# Mutating a nanobody against RimM

The target is ribosome maturation factor RimM from Desulfococcus.

Target sequence (possibly a single domain): MKEEACFIIGKIIGVHGVRGNLKLYPHIESMALLEPGVTVYVGNPENTGATYAIRWAKPHHRTILLALDNVTDRDTAEALVGNDVFTEKSRLPVLEEGHYYWADLIGLAVRTTAFRELGIIASIFRTGSNDVYVIRDGKSEMLIPALASVVKNVDLKHGTMTVDLPEGLIPRD

Starting nanobody, numbered sequentially along the chain: QVQLVESGGGLVQAEGSLRLSCLVSGDTGIIDAMGWYRQAPGKQREFVARINKLGRTYYADSVRGRFTISKDNSKKTLYLQMGSLQPEDTAVYYCRLYGRDIYWGQGTQVTVSS

Structure prediction before any mutation:
Amino acid sequence: MKEEACFIIGKIIGVHGVRGNLKLYPHIESMALLEPGVTVYVGNPENTGATYAIRWAKPHHRTILLALDNVTDRDTAEALVGNDVFTEKSRLPVLEEGHYYWADLIGLAVRTTAFRELGIIASIFRTGSNDVYVIRDGKSEMLIPALASVVKNVDLKHGTMTVDLPEGLIPRD
Amino acid sequence: QVQLVESGGGLVQAEGSLRLSCLVSGDTGIIDAMGWYRQAPGKQREFVARINKLGRTYYADSVRGRFTISKDNSKKTLYLQMGSLQPEDTAVYYCRLYGRDIYWGQGTQVTVSS
């Protein structure tokens, strides 16, 4: 699988218990890609990874506990630690309008409704109320809340996001 | 200091192909994205393609399906494979990197003759 055709779901950071369960550090905010029966790759996205069917997945603290078909003992599970879990981009569920995977948003170029460039989405974090986009423009950072009143357009085809910000929040020239 | 050095430009006939390279040197920090821009005579610099740190790619409509952006992290090199070139692709092509700071290359000329 070519690197550009893959979508990384998370990284296996450990094992849980003695029955082959894995600890997955997620790069996704939704469990939709980890439903029972879904096939995923485990390995390095630059090389063809081995395929596994998901038996079950559930949230566990800040990670996801993941059980894979044919990974049923601790030694087999430990051999997978350090690998990425990924899928082909063509297999991603279609999200409802206005909802986006974080992996699709990271790297977007952000600009105002007046087309003033603000930078690149470098990271995202979640608060109790909303997601916050961290926009970097060289050494500068700006935090933009993911609110309908602020985010006016997301164009994944061209890799841009348009935001409506009060004039006083825009960095001076 | 960070430097971006483009190469691979030149003169090519319409429907031909070229592969541009951008060699990255110096301490860039975490690279959020890299991309290609171009500027034709008398026109504003325009976006061509970008690849983010997760490997996702974006293209201008004018080049989608004809150009492919890629990178080789081991060689610290960004590539632009350009196929089915047309005279309107004639421009100076610039490499851009979003890292600790924003960096630009000096540009490489691509000329497509009819």

All structures and binding outcomes here come from computation, not measurement.

## 1. I102N

With I102N, predicted binding is stronger than for the starting design. In the binder's CDR3, Ile102 only rests against target Asp137, whereas Asn102 hydrogen-bonds to it. Binder Arg100 also gains a backbone-to-backbone hydrogen bond with target Lys139. An amide probably suits the neighboring carboxylate better than a hydrocarbon does. This mutant becomes the baseline.

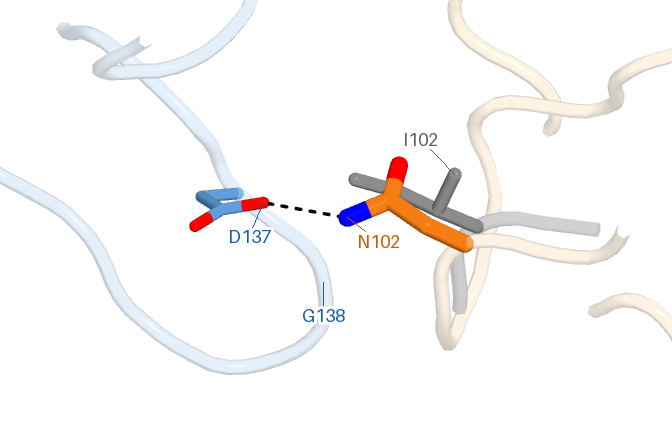
I102N beside target Asp137 and Gly138, with the old side chain gray, the new one orange and target residues blue. These views use one predicted model apiece and draw its polar contacts as dashes; the discussion ignores those that don't recur across predictions.

## 2. I30L+N102L

The I30L+N102L mutant scores below the baseline and is dropped. CDR1 position 30 only grazes target Arg136 with either side chain. Leu102 replaces the hydrogen bond to target Asp137 with simple packing, while binder Leu54 gains contact with target Ile8. The lost bond is the likelier cause, although the pair does not isolate it.

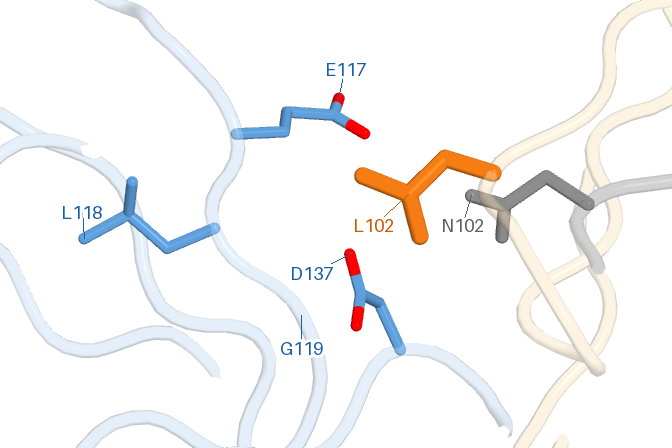
N102L with target Glu117, Leu118, Gly119 and Asp137.

## 3. D32Q+R96H

D32Q+R96H comes out far behind in the prediction, so the baseline stays. Binder Asp32 in CDR1 forms a salt bridge with target Arg136, and binder Arg96 in CDR3 forms one with target Glu117. The mutations remove the charges behind both bridges, which may explain the drop. The mutant cannot be placed reliably on the target, and neither mutation can be blamed alone.

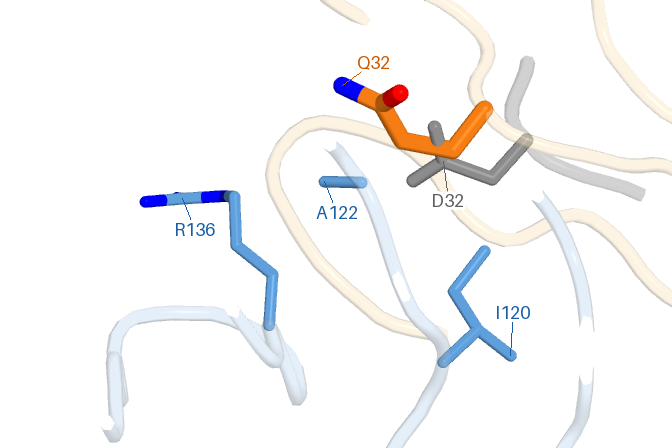
D32Q with target Ile120, Ala122 and Arg136.

## 4. R56K+Y58N

Predicted binding is much weaker for R56K+Y58N, which is discarded. In the baseline's CDR2, Arg56 makes a salt bridge with target Asp104, and Tyr58 lies against target Leu108, His158 and Gly159. Lysine keeps the charge with less reach, and asparagine gives up the ring's broad surface. Either loss could matter, but the mutant yields no trustworthy binding geometry to inspect.

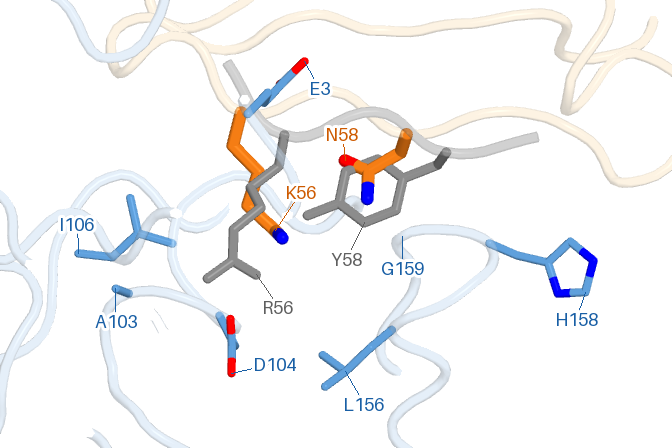
R56K+Y58N near target Asp104, Leu156, His158 and Gly159.

## 5. Y58W

Y58W outperforms the baseline in silico and is carried forward. Trp58 keeps the tyrosine's contacts with target Leu108, His158 and Gly159, and also reaches Gly107, against which binder Asn52 no longer packs. It adds a hydrogen bond to the backbone of target Leu156. This patch appears to suit a large aromatic ring that can also donate a hydrogen bond.

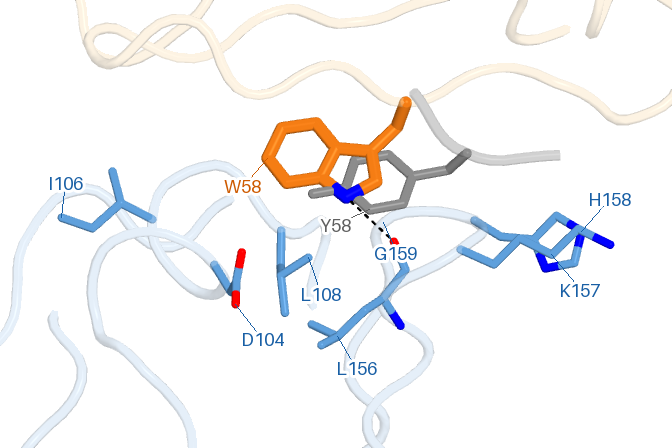
Y58W among target Leu108, Leu156, His158 and Gly159.

## 6. L54Y

The L54Y mutant comes out ahead in the prediction and becomes the baseline. In CDR2, Leu54 touches target His27 and Ala103, while Tyr54 lies against target Ile8 and Ile106. Binder Arg56 also ceases to sit near the like-charged target Lys89. Both the ring's fit against hydrophobic side chains and the eased repulsion may contribute.

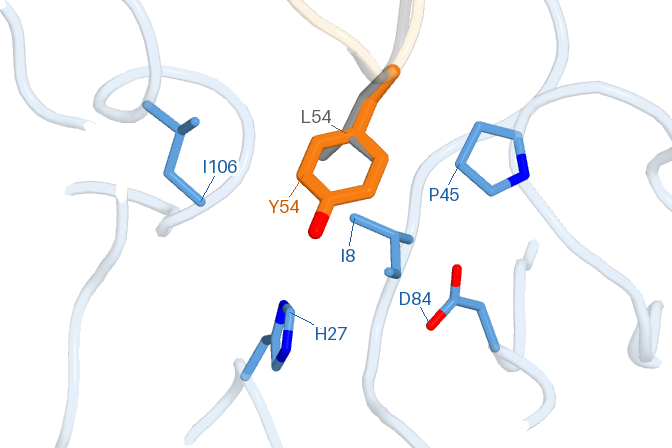
L54Y, with the old binder laid onto the new pose, near target Ile8, His27, Pro45 and Ile106.

## 7. D32E

D32E underperforms in silico, so Asp32 stays for the next comparison. Both acids contact target Ala122 and form a salt bridge with target Arg136, so their own contacts do not explain the result. Binder Arg56 is again close to target Lys89, suggesting that the longer side chain may shift the nanobody unfavorably.

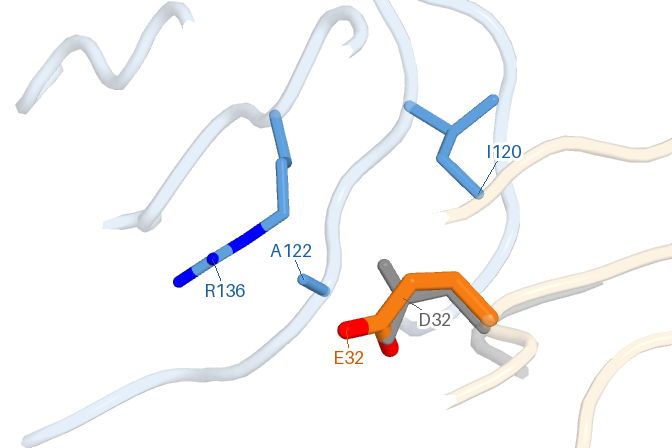
D32E beside target Ile120, Ala122 and Arg136.

## 8. G99N+N102H

For G99N+N102H, predicted binding is weaker, and the baseline stands. CDR3 position 99 makes only marginal contact before and after. His102 keeps the asparagine's hydrogen bond to the backbone of target Gly138 but merely leans on target Asp137, and binder Asp101 loses its packing against target Lys139. Losing the Asp137 bond is again a plausible cause, though G99N may share responsibility.

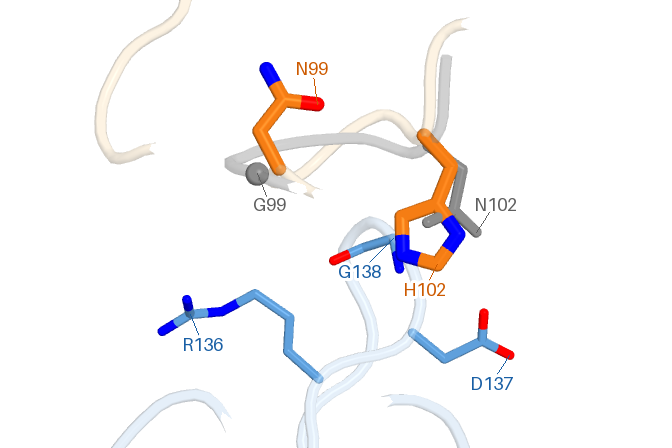
G99N+N102H with target Arg136, Asp137 and Gly138.

## 9. Y59P

Y59P scores about level with the baseline and is not adopted. Tyr59 in CDR2 only brushes target Lys157 and His158, and proline makes no consistent contact. Elsewhere, binder Tyr54 gains packing against target Ala103, while binder Asp61 loses it against target His158. Position 59 seems to contribute little, despite being next to binder Trp58.

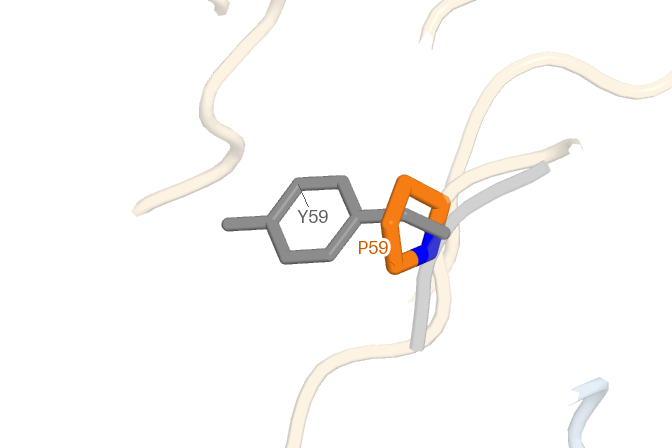
Y59P, with no target residue close enough to be drawn.

## 10. D32S+G55K

D32S+G55K scores above the baseline, and both mutations are kept. Ser32 trades the salt bridge with target Arg136 for a hydrogen bond to the backbone of target Ala122. Lys55 in CDR2 only skims target Pro45 and Glu46, much as glycine skims target Glu3.

Binder Asn73 gains a hydrogen bond to target Glu46, and the backbone of binder Arg100 gains one to target Arg136. Binder Tyr54 exchanges target Ile106 for Ala103. The new bonds may outweigh the lost bridge, but neither mutation can take sole credit.

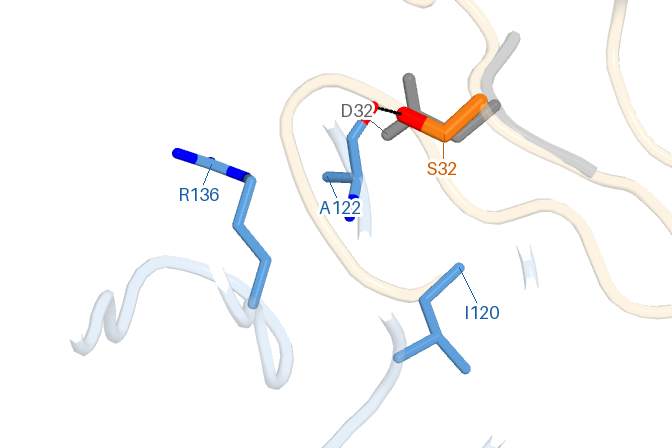
D32S near target Ile120, Ala122 and Arg136.

## 11. D101S

The D101S mutant falls behind in the prediction and is set aside. Asp101 in CDR3 sits against target Gly138 and Lys139, which the shorter serine hardly reaches. Binder Tyr54 regains contact with target Ile106, apparently without compensating. The loss of packing, and perhaps of a negative charge near the lysine, could account for the decline.

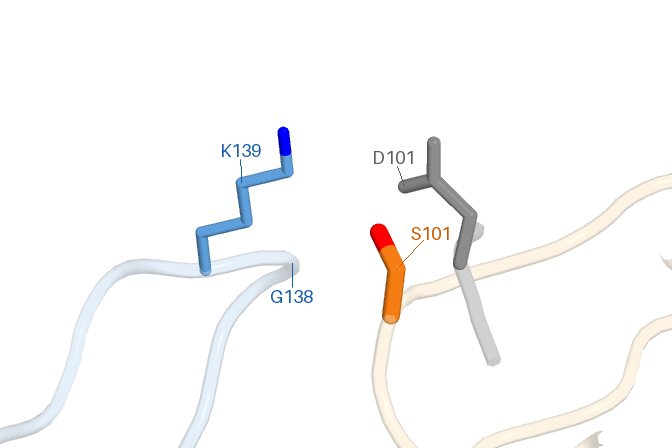
D101S beside target Gly138 and Lys139.

## 12. Y54M

Y54M weakens predicted binding, so the baseline keeps its tyrosine. Tyr54 now spans target Ile8, His27, Pro45 and Ala103, whereas methionine reaches only Ala103 and Ile106. Binder Asn73 also stops packing against target Glu46. Together with the leucine comparison, this suggests that a flat ring covers the patch better than an aliphatic chain.

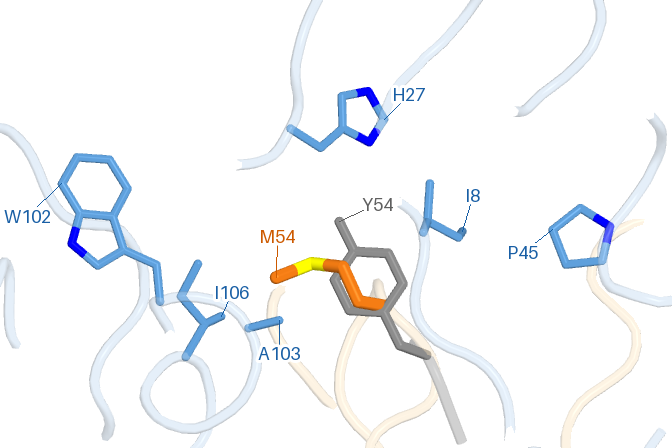
Y54M among target Ile8, His27, Pro45, Ala103 and Ile106.

## 13. R56N

R56N underperforms the baseline in silico and is not kept. Arg56 forms a salt bridge with target Asp104 and a hydrogen bond to the backbone of target Leu156. Asn56 instead hydrogen-bonds to Asp104 and the backbone of target Ala103, while binder Ser32 loses its bond to target Ala122. A short neutral amide probably cannot replace arginine's charge and reach.

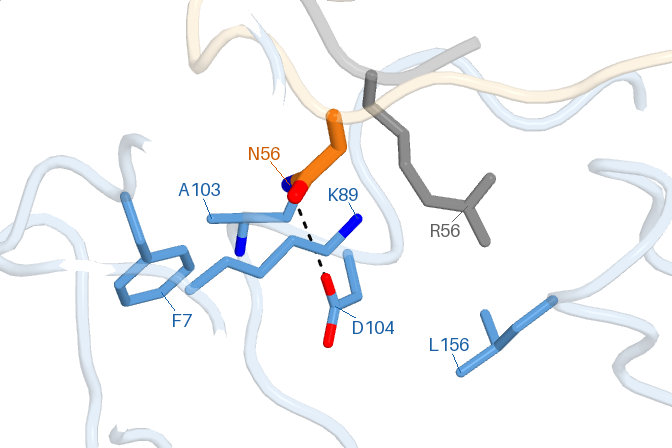
R56N with target Lys89, Ala103, Asp104 and Leu156.

## 14. R50S

The R50S mutant scores far below the baseline and is discarded. Arg50 in CDR2 hydrogen-bonds to the backbones of target Gly107 and Gly159, linking separate stretches of the chain. With serine, no dependable arrangement of the complex emerges. Serine is presumably too short to span that gap, and this single mutation points to Arg50 as an anchor.

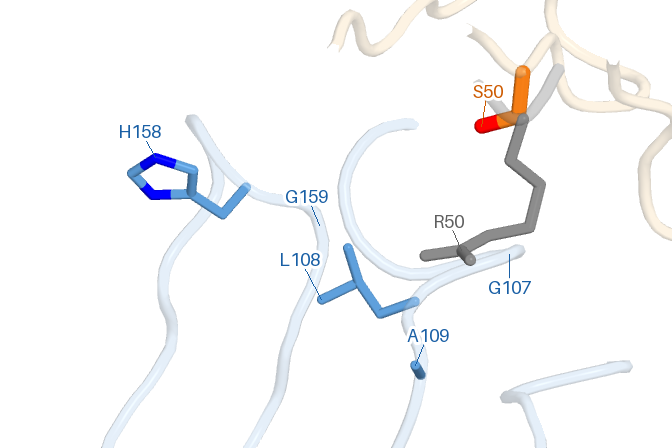
R50S near target Gly107, Leu108 and Gly159.

## 15. N102K

With N102K, predicted binding is far weaker, and Asn102 is retained. Lys102 forms a salt bridge with target Asp137 but loses the asparagine's hydrogen bonding, including that to the backbone of target Gly138. Binder Tyr54 adds contact with target Ile106. The site may favor a compact amide over a complementary charge, although the contacts do not explain so large a drop.

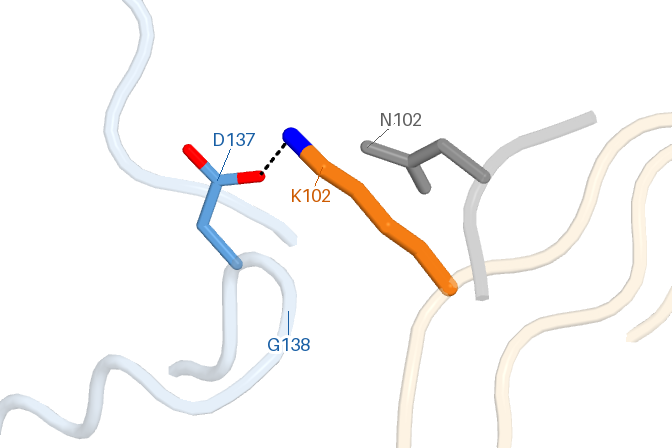
N102K beside target Asp137 and Gly138.

## The final design

The best design carries D32S+L54Y+G55K+Y58W+I102N, and its predicted binding is far stronger than that of the starting nanobody, with a confidently modelled interface.

Final sequence: QVQLVESGGGLVQAEGSLRLSCLVSGDTGIISAMGWYRQAPGKQREFVARINKYKRTWYADSVRGRFTISKDNSKKTLYLQMGSLQPEDTAVYYCRLYGRDNYWGQGTQVTVSS

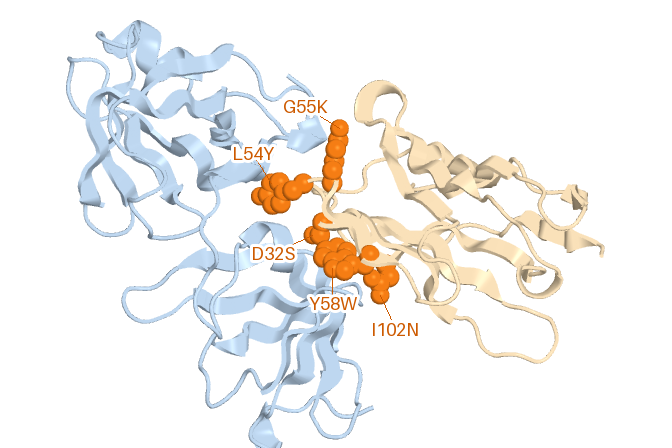
The whole final complex, with the target pale blue, the binder pale orange and the side chains that differ from the start as orange spheres.

## What RimM wants from a binder

The predictions favor an interface built around CDR2. They prefer arginine at binder position 50, bonding to the backbones of target Gly107 and Gly159, and at 56, pairing with target Asp104. Large aromatics do best nearby: tyrosine at 54, over target Ile8, His27, Pro45 and Ala103, and tryptophan at 58, against target Leu108 and His158.

In CDR3, the predictions favor aspartate at 101 beside target Lys139, and asparagine at 102 for hydrogen bonds to target Asp137 and Gly138. In CDR1, serine at 32 does well without a salt bridge, at least when accompanied by binder Lys55.

The changes to avoid, by these predictions, are shortening the arginines at 50 and 56, replacing the rings at 54 and 58, lengthening the side chain at 32, trimming Asp101, and putting a hydrophobic residue or lysine at 102.